We start with a 69-residue minibinder, two helices joined by a long loop. Its second helix lies along the target's first helix, while the loop reaches across to the helices beyond. The target is a tetratricopeptide TPR_2 repeat-containing protein from Cyanophyceae.

Target sequence: MTNYDTTAKAELLYYQGNVNARSGLFEDALSLYEQAIALDGNNPMYYNNRSAALKRLGRFQDAIKQYEEIVQKFPDYGKAFLSIASTSIETGDYQGAVSSYRRFFEAYKKGDFTFNPIVGGINQSVYGDDLLETALITSINYLSEEQKRLAMQAFVEAQP

Starting binder: SEAEEIIEELEETLKLLIEAIENADFDADSDDEDFSTFFNNDDIGFIESILRYLKVLGIHLIEVLKEEQ

Structure prediction before any mutation:
């Protein structure tokens, strides 16, 4: 299989994983994302969805470990920090959630993100002059009340 | 042979295309907080990715067959 064949195949496997995940077939989706990563290791969305499948399987510590690897390999993929925070809340690790929200807002303030930090999609900037407030407001629609409180705490703690 | 392997992959991929079309919900919206996607509808994204892969395999097969001449 040539390099162009492997990239196209990886994308196919990724979308097949998405369709399986929508049907609740998270074990199958996980396998498909792993195959996609083996063929194309440079797309953070493949790694994100592998971690999401682990989370949906209830393997929260595995998911956090994988999300941490995403932040190391793809530092401009800010969704991973938010995913660590939400997963930490599910495990009762509220201190870990606050730490991850702080890491998100600190990186956000430095302008490190080139992906949309809320959706995690194609590399497009959604930033304006009030980027921190915009990101917080946008994330409110995807956060539980406890996540909102922790995000607000992290935002306050990230101020000089 | 390489050509036979490509033909087998084409056949498997065509079966996948038929299944993807038969099972698609073209009105669905991919609106999940945990999963990222390039399309709002993953069935459309799946079908499009299959079509792109079929094109790649077809081009590859033509190249292999030309080398055998």
């Amino acid at each position: 299989m040539t390099n162009y064949d492997t990239t196209a195949k990886a994308e196919l496997l990724y979308y097949q994983g998405n369709v399986n995940a929508r049907s609740g077939l998270f074990e199958d989706a996980l396998s498909l994302y792993e195959q996609a990563i083996a063929l194309d290791g440079n797309n953070p969305m493949y790694y994100n969805n592998r971690s999401a499948a682990l989370k949906r399987l209830g393997r929260f510590q595995d998911a956090i470990k994988q999300y941490e690897e995403i932040v190391q390999k793809f530092p401009d993929y800010g969704k991973a920090f938010l995913s660590i925070a939400s997963t930490s809340i599910e495990t009762g690790d509220y201190q870990g959630a606050v730490s991850s929200y702080r890491r998100f807002f600190e990186a956000y303030k430095k302008g490190d993100f080139t992906f949309n930090p809320i959706v995690g999609g194609i590399n497009q900037s959604v930033y304006g002059d009030d980027l921190l407030e915009t990101a917080l407001i946008t994330s409110i629609n995807y956060l539980s009340e406890e996540q909102k409180r922790l995000a607000m705490q992290a935002f306050v703690e990230a101020q000089p | 042979s390489e050509a036979e392997e490509i033909i087998e992959e084409l056949e498997e991929t065509l079966k996948l295309l038929i299944e993807a079309i038969e099972n698609a919900d073209f009105d669905a919206d991919s609106d999940d907080e945990d999963f990222s996607t390039f399309f709002n509808n993953d069935d459309i994204g799946f079908i499009e990715s299959i079509l792109r892969y079929l094109k790649v395999l077809g081009i590859h097969l033509i190249e292999v067959l030309k080398e055998e001449q």

The structures here are computed, not measured, so every effect on binding is a prediction too.

In the binder's loop, Phe35 sits in a pocket lined by target Ala21, Phe26, Tyr33, Asn49, Ala52, Ala53 and Arg56. Beside it, Asp32 pairs with target Arg56, and Asp34 with target Lys55 and Arg56. On the binder's second helix, Phe46, Ile50 and Tyr53 gather around target Leu12. Each mutant is built on the best design so far, the reference, and compared with it.

The first mutant changes Ser36 to Glu in the loop and His60 to Arg on the second helix. It is predicted to bind better. Glu36 keeps serine's hydrogen bonds to target Tyr14, Asn49 and Tyr77, gives up the one to Asn48, and now rests against Tyr77 as well as Met45. Arg60 lies against target Tyr4, which histidine only grazes. Longer reach may help at either site, and both replacements enter the reference.

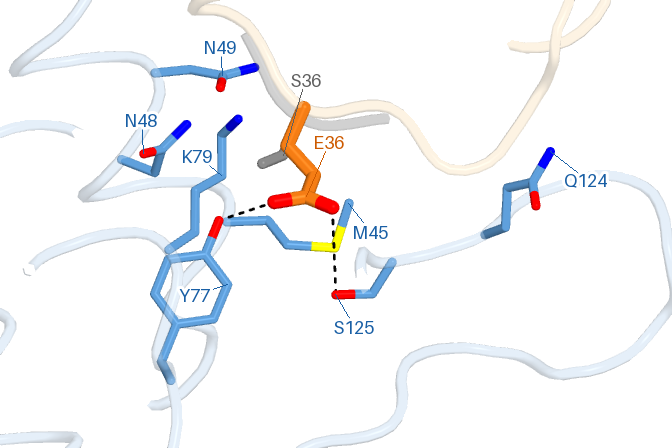
Ser36 to Glu, with the old side chain gray, the new one orange, and target residues including Met45, Asn49 and Tyr77 blue. Dashes in these pictures mark polar contacts in a single prediction; the text follows the consensus of the predictions, so the two can differ.

Next come Lys15 to Asp on the first helix, with Glu33 to Pro and Phe38 to Asp in the loop. The result is a predicted gain. Position 15 has no lasting contact either way, and Pro33 preserves the backbone hydrogen bond to target Lys79. Asp38 turns a glancing contact with target Tyr15 into a hydrogen bond, and binder Ala28 settles against target Arg22. We cannot divide the credit, and all three carry forward.

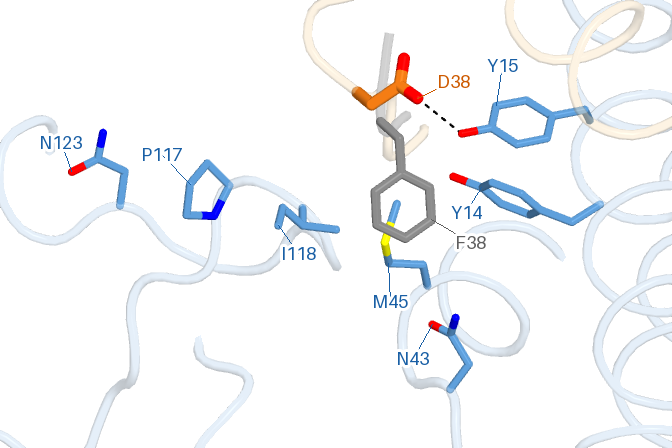
Phe38 to Asp, with target residues including Tyr14, Tyr15 and Pro117.

Now take Asp32 to Gln and Phe39 to Tyr, both in the loop. This mutant is predicted to bind worse. Neutral glutamine loses the salt bridge to target Arg56. Tyr39, at a position with no stable contact in the reference, reaches target Ala21, Phe26, Tyr33 and Arg56 and bonds to the backbone of Ala53. The binder shifts, losing its backbone bonds to target Lys79 and Asn48. The new packing apparently cannot repay that disruption, so the reference stays.

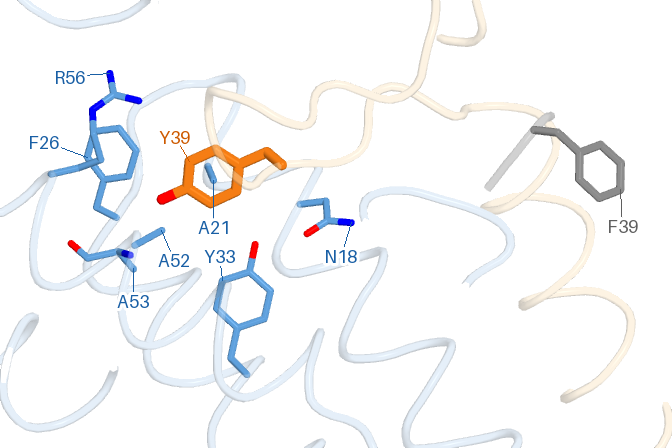
Phe39 to Tyr near target Phe26, Tyr33 and Arg56, with the old binder laid onto the new pose.

Changing Asp32 to Glu, together with Val56 to Arg on the second helix, is expected to hurt. The new arginine adds a salt bridge to target Asp5, but Glu32 loses the one to target Arg56 despite keeping its charge. Again the binder moves and the same backbone bonds go. Aspartate's exact length may help hold the loop in place, although neither mutant tests position 32 alone. We keep neither replacement.

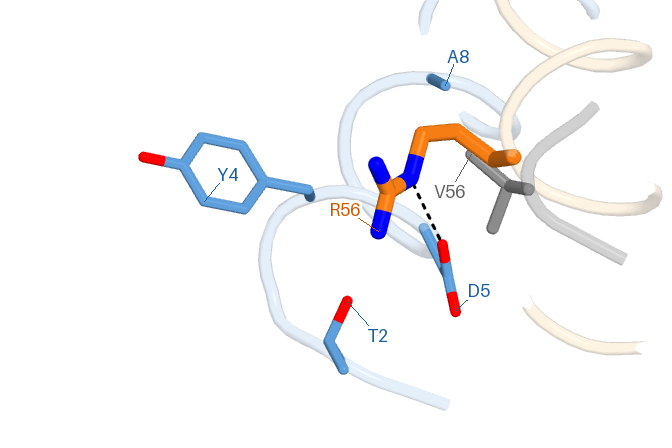
Val56 to Arg, beside target Tyr4, Asp5 and Ala8.

Phe35 to Leu in the loop, with Ser49 to Lys on the second helix, gives a large predicted loss. Of the whole pocket that phenylalanine fills, leucine touches only target Asn49. Lys49 gains a salt bridge to target Glu11, yet the likely story is the emptied pocket: an exposed charge pair seldom makes up for a buried ring. The reference stands.

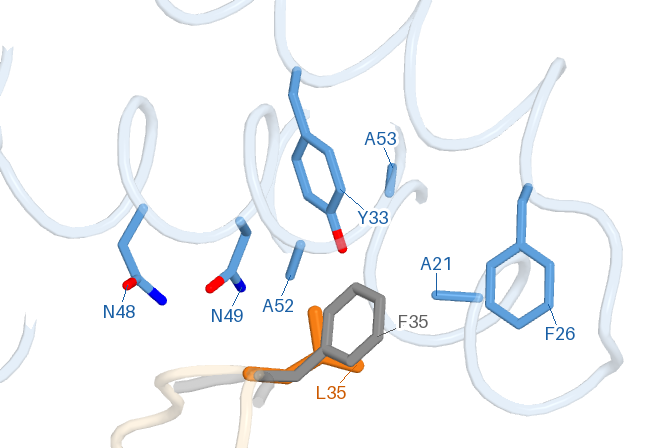
Phe35 to Leu, among target Ala21, Phe26, Tyr33 and Asn49.

Pro33 to Asp, on its own, is inferior by the score. Both residues make the backbone hydrogen bond to target Lys79, so contacts do not explain the difference. Proline restricts the backbone and may hold the loop in a useful shape. We keep it.

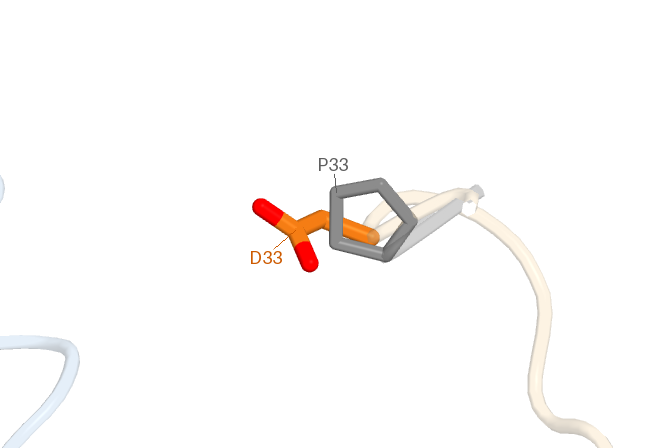
Pro33 to Asp, with no target residue near enough to be drawn.

Along the second helix, we now change Asp42 to Leu, Phe46 to Gln and Tyr53 to Phe. The mutant is predicted to bind far worse. It has no reliable placement on the target, so we can only read what the reference offers. There, Asp42 touches target Asn18, Phe46 covers target Leu12, Tyr15, Gln16 and Val19, and Tyr53 covers target Ala8, Lys9 and Leu12. A polar glutamine on a largely hydrophobic patch is one suspect, but all three replacements are dropped.

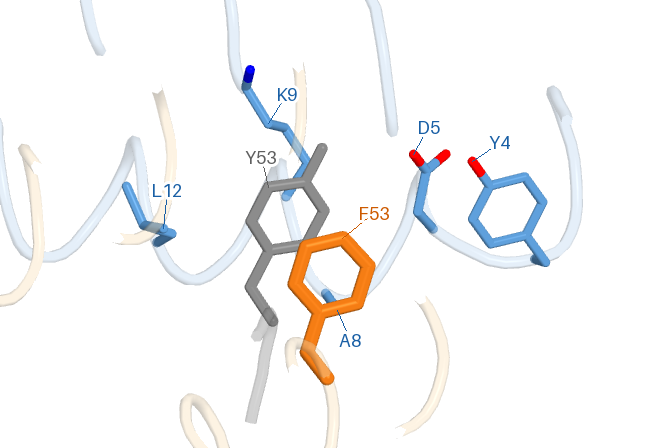
Tyr53 to Phe near target Ala8, Lys9 and Leu12, with the mutant laid onto the reference pose.

Another mutant combines Leu16 to Ala on the first helix with Phe35 to Tyr and Phe46 to Met. These are expected to hurt badly. Ala16 hardly reaches target Gln16, and Met46 lets go of target Leu12. Tyr35 gains a hydrogen bond to the backbone of target Ala53 but loses Phe26 and Arg56, suggesting that the pocket takes a hydroxyl awkwardly. Packing thins at all three sites, so the blame is uncertain, and the reference holds.

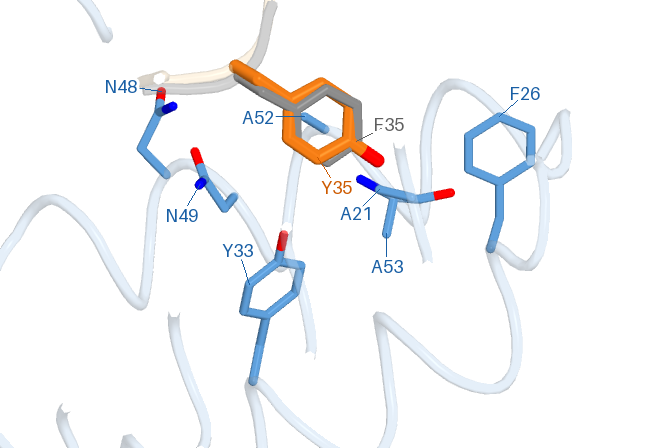
Phe35 to Tyr, among target Phe26, Tyr33, Ala52 and Ala53.

Arg60 to Lys leaves predicted binding about the same. Lysine keeps the charge but only brushes target Tyr4, which suggests that this packing at the edge of the interface matters little. Arginine stays.

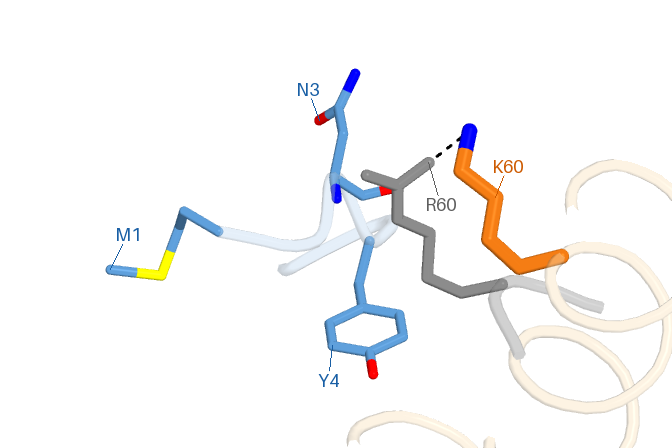
Arg60 to Lys, near target Met1, Asn3 and Tyr4.

With Asp38 to Pro and Phe46 to Leu, the mutant is roughly level by the score. Pro38 trades the hydrogen bond to target Tyr15 for contact with Tyr14. Leu46 loses target Leu12 but still covers Tyr15, Gln16 and Val19. A smaller hydrophobic residue seems tolerable here, at least in this pairing, though neither replacement is adopted.

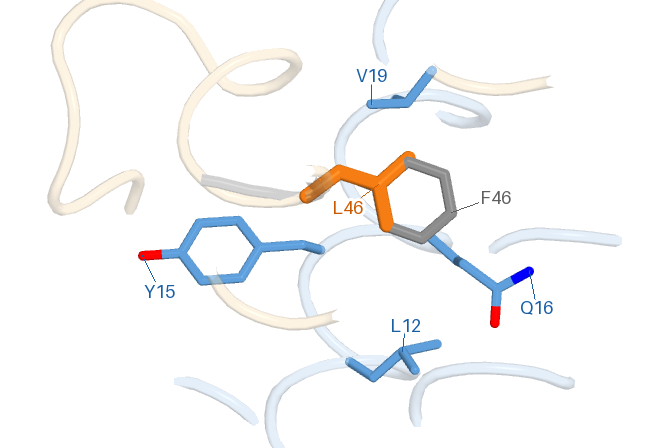
Phe46 to Leu, facing target Leu12, Tyr15, Gln16 and Val19.

Now consider Glu9 to His and Leu16 to Tyr on the first helix, plus Leu57 to Ala on the second. The predicted loss is large. In the reference, Glu9 pairs with target Lys9, Leu16 meets target Gln16, and Leu57 skims target Tyr4. The mutant cannot be placed with confidence. Lost charge, added bulk or looser packing within the binder could each be responsible, and we set it aside.

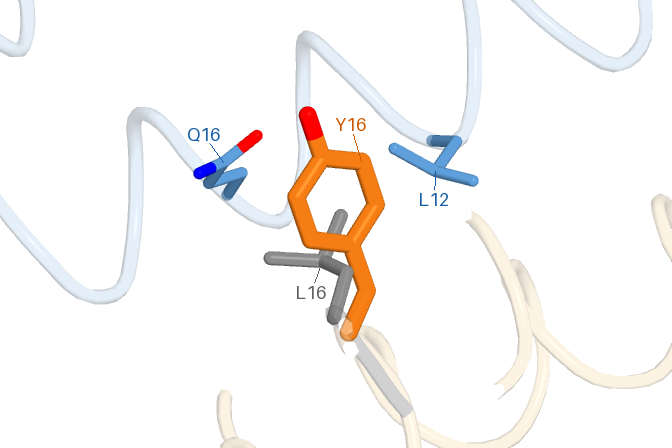
Leu16 to Tyr, beside target Leu12 and Gln16.

Gly45 to Asn, on the second helix, is expected to help. Glycine offers almost nothing to target Tyr15, whereas asparagine lays a side chain against it. Binder Asp38 loses its hydrogen bond to that tyrosine, and Asp42 its contact with target Asn18, so the new packing appears to outweigh both. Asn45 joins the reference.

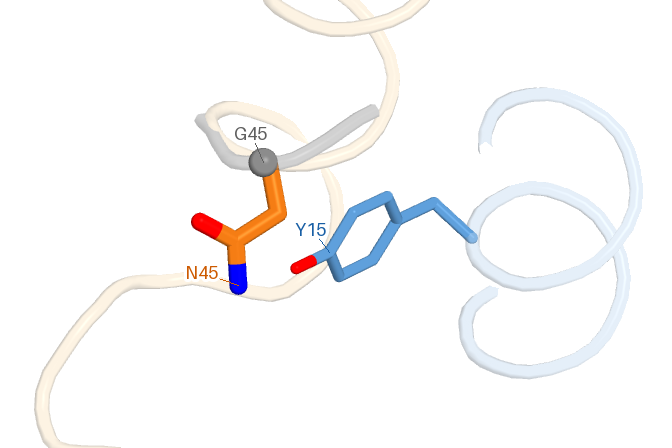
Gly45 to Asn, beside target Tyr15.

Back in the loop, Thr37 to Ser makes no clear difference to predicted binding. Threonine grazes target Gly120 and Gly121, and serine grazes target Asn18. Binder Phe39 picks up packing and a backbone hydrogen bond with target Arg22, without evident benefit, so threonine remains.

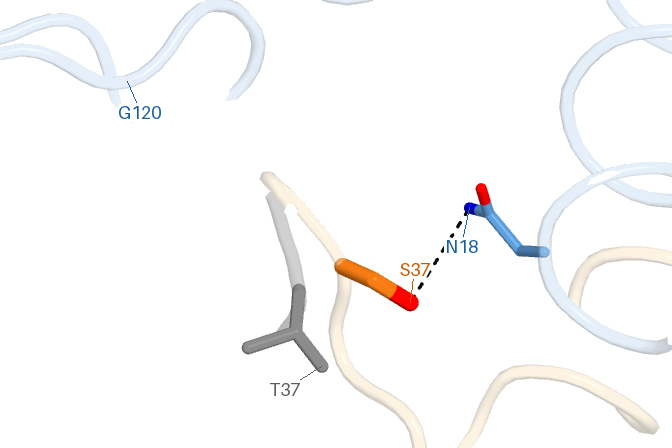
Thr37 to Ser, with target Asn18 and Gly120.

Phe35 to Arg and Asn41 to Met in the loop come with Arg60 to Tyr. This mutant is far inferior by the score, and no dependable binding arrangement emerges. Asn41 and Arg60 make only marginal contacts in the current reference. That points to the charge put into the largely hydrophobic pocket around binder Phe35, though this replacement is not isolated. Nothing carries forward.

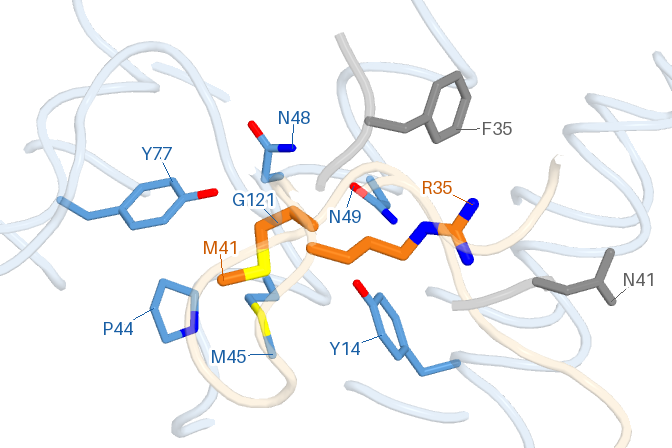
Phe35 to Arg and Asn41 to Met, laid onto the reference pose, with target residues including Met45, Asn49 and Tyr77.

Shortening Glu36 to Asp is predicted to be about neutral. Aspartate retains the hydrogen bonds to target Asn49 and Tyr77 and the contact with Met45, while exchanging Asn48 and Lys79 for Gly120. The shared interactions may be the ones that count. We stay with glutamate.

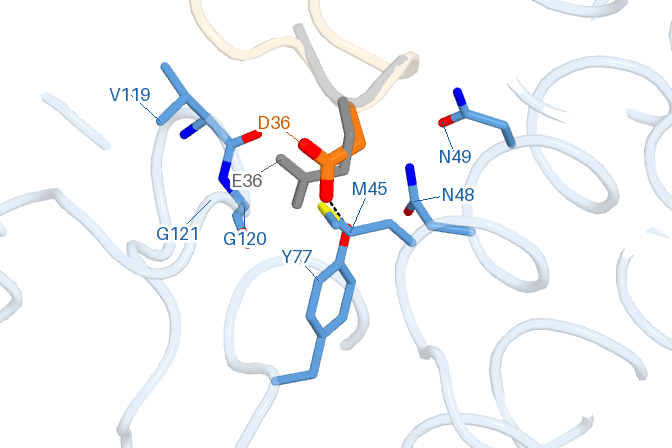
Glu36 to Asp, near target Met45, Asn49, Tyr77 and Gly120.

Arg60 to Thr brings neither a predicted gain nor a loss. Arginine here only skims target Asp5, while threonine sits against target Tyr4, as binder Tyr53 and Leu57 now do too. Once more, contact with that tyrosine seems to count for little, and the reference is unchanged.

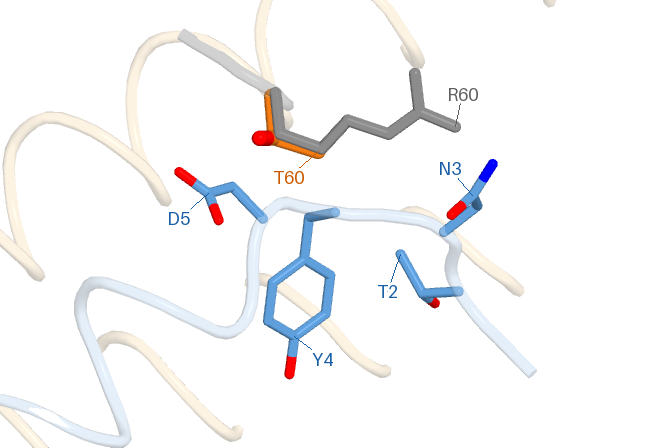
Arg60 to Thr, near target Tyr4 and Asp5.

With Ser49 to Phe, the mutant is predicted to bind about equally well. The ring keeps serine's contacts with target Glu11 and Tyr15 but not Leu12. Binder Phe46 also leaves target Leu12, and Arg52 loses its salt bridge to target Glu11, while Glu36 gains contacts with target Gly120 and Gly121. These changes may cancel, and serine stays.

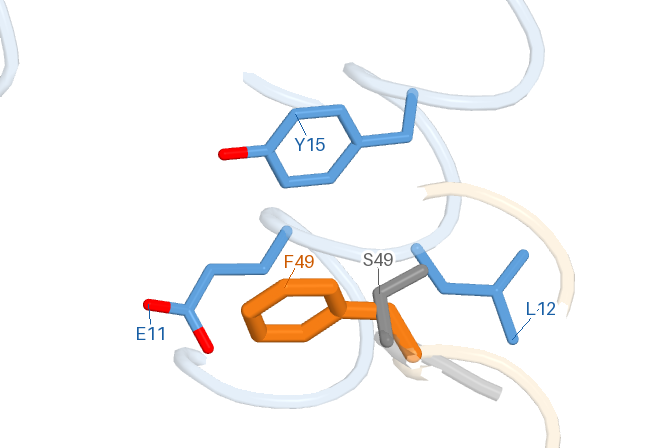
Ser49 to Phe, facing target Glu11, Leu12 and Tyr15.

The best design overall therefore carries Lys15 to Asp, Glu33 to Pro, Ser36 to Glu, Phe38 to Asp, Gly45 to Asn and His60 to Arg. It is predicted to bind far better than the start, with a confidently modeled interface.

Final binder: SEAEEIIEELEETLDLLIEAIENADFDADSDDPDFETDFNNDDINFIESILRYLKVLGIRLIEVLKEEQ

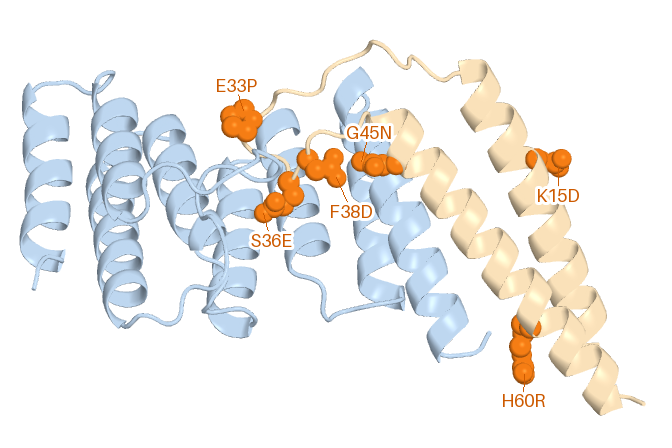
The whole final complex, with the target pale blue, the binder pale orange, and side chains that differ from the start as orange spheres.

So what does this target want? In the binder's loop, the predictions favor phenylalanine at 35, filling the pocket by target Phe26 and Tyr33. Around it they favor Asp32 and Asp34 facing target Arg56 and Lys55, proline at 33, and either glutamate or aspartate at 36 bonding to target Tyr77.

On the second helix, the favored design covers target Leu12 and its neighbors with hydrophobic or aromatic side chains at 46, 50 and 53, and sets Asn45 against target Tyr15. Binder Glu9, Asp43 and Arg52 supply opposite charges to target Lys9, Arg22 and Glu11, though none is tested alone. Binder positions 37, 49 and 60 show some freedom.

The predictions argue against replacing Phe35 or Asp32, making position 46 polar, or disturbing Glu9 and Leu16, with the caution that these warnings all come from combined replacements. Above all, they favor keeping the pocket filled and the loop seated over adding a salt bridge or hydrogen bond elsewhere.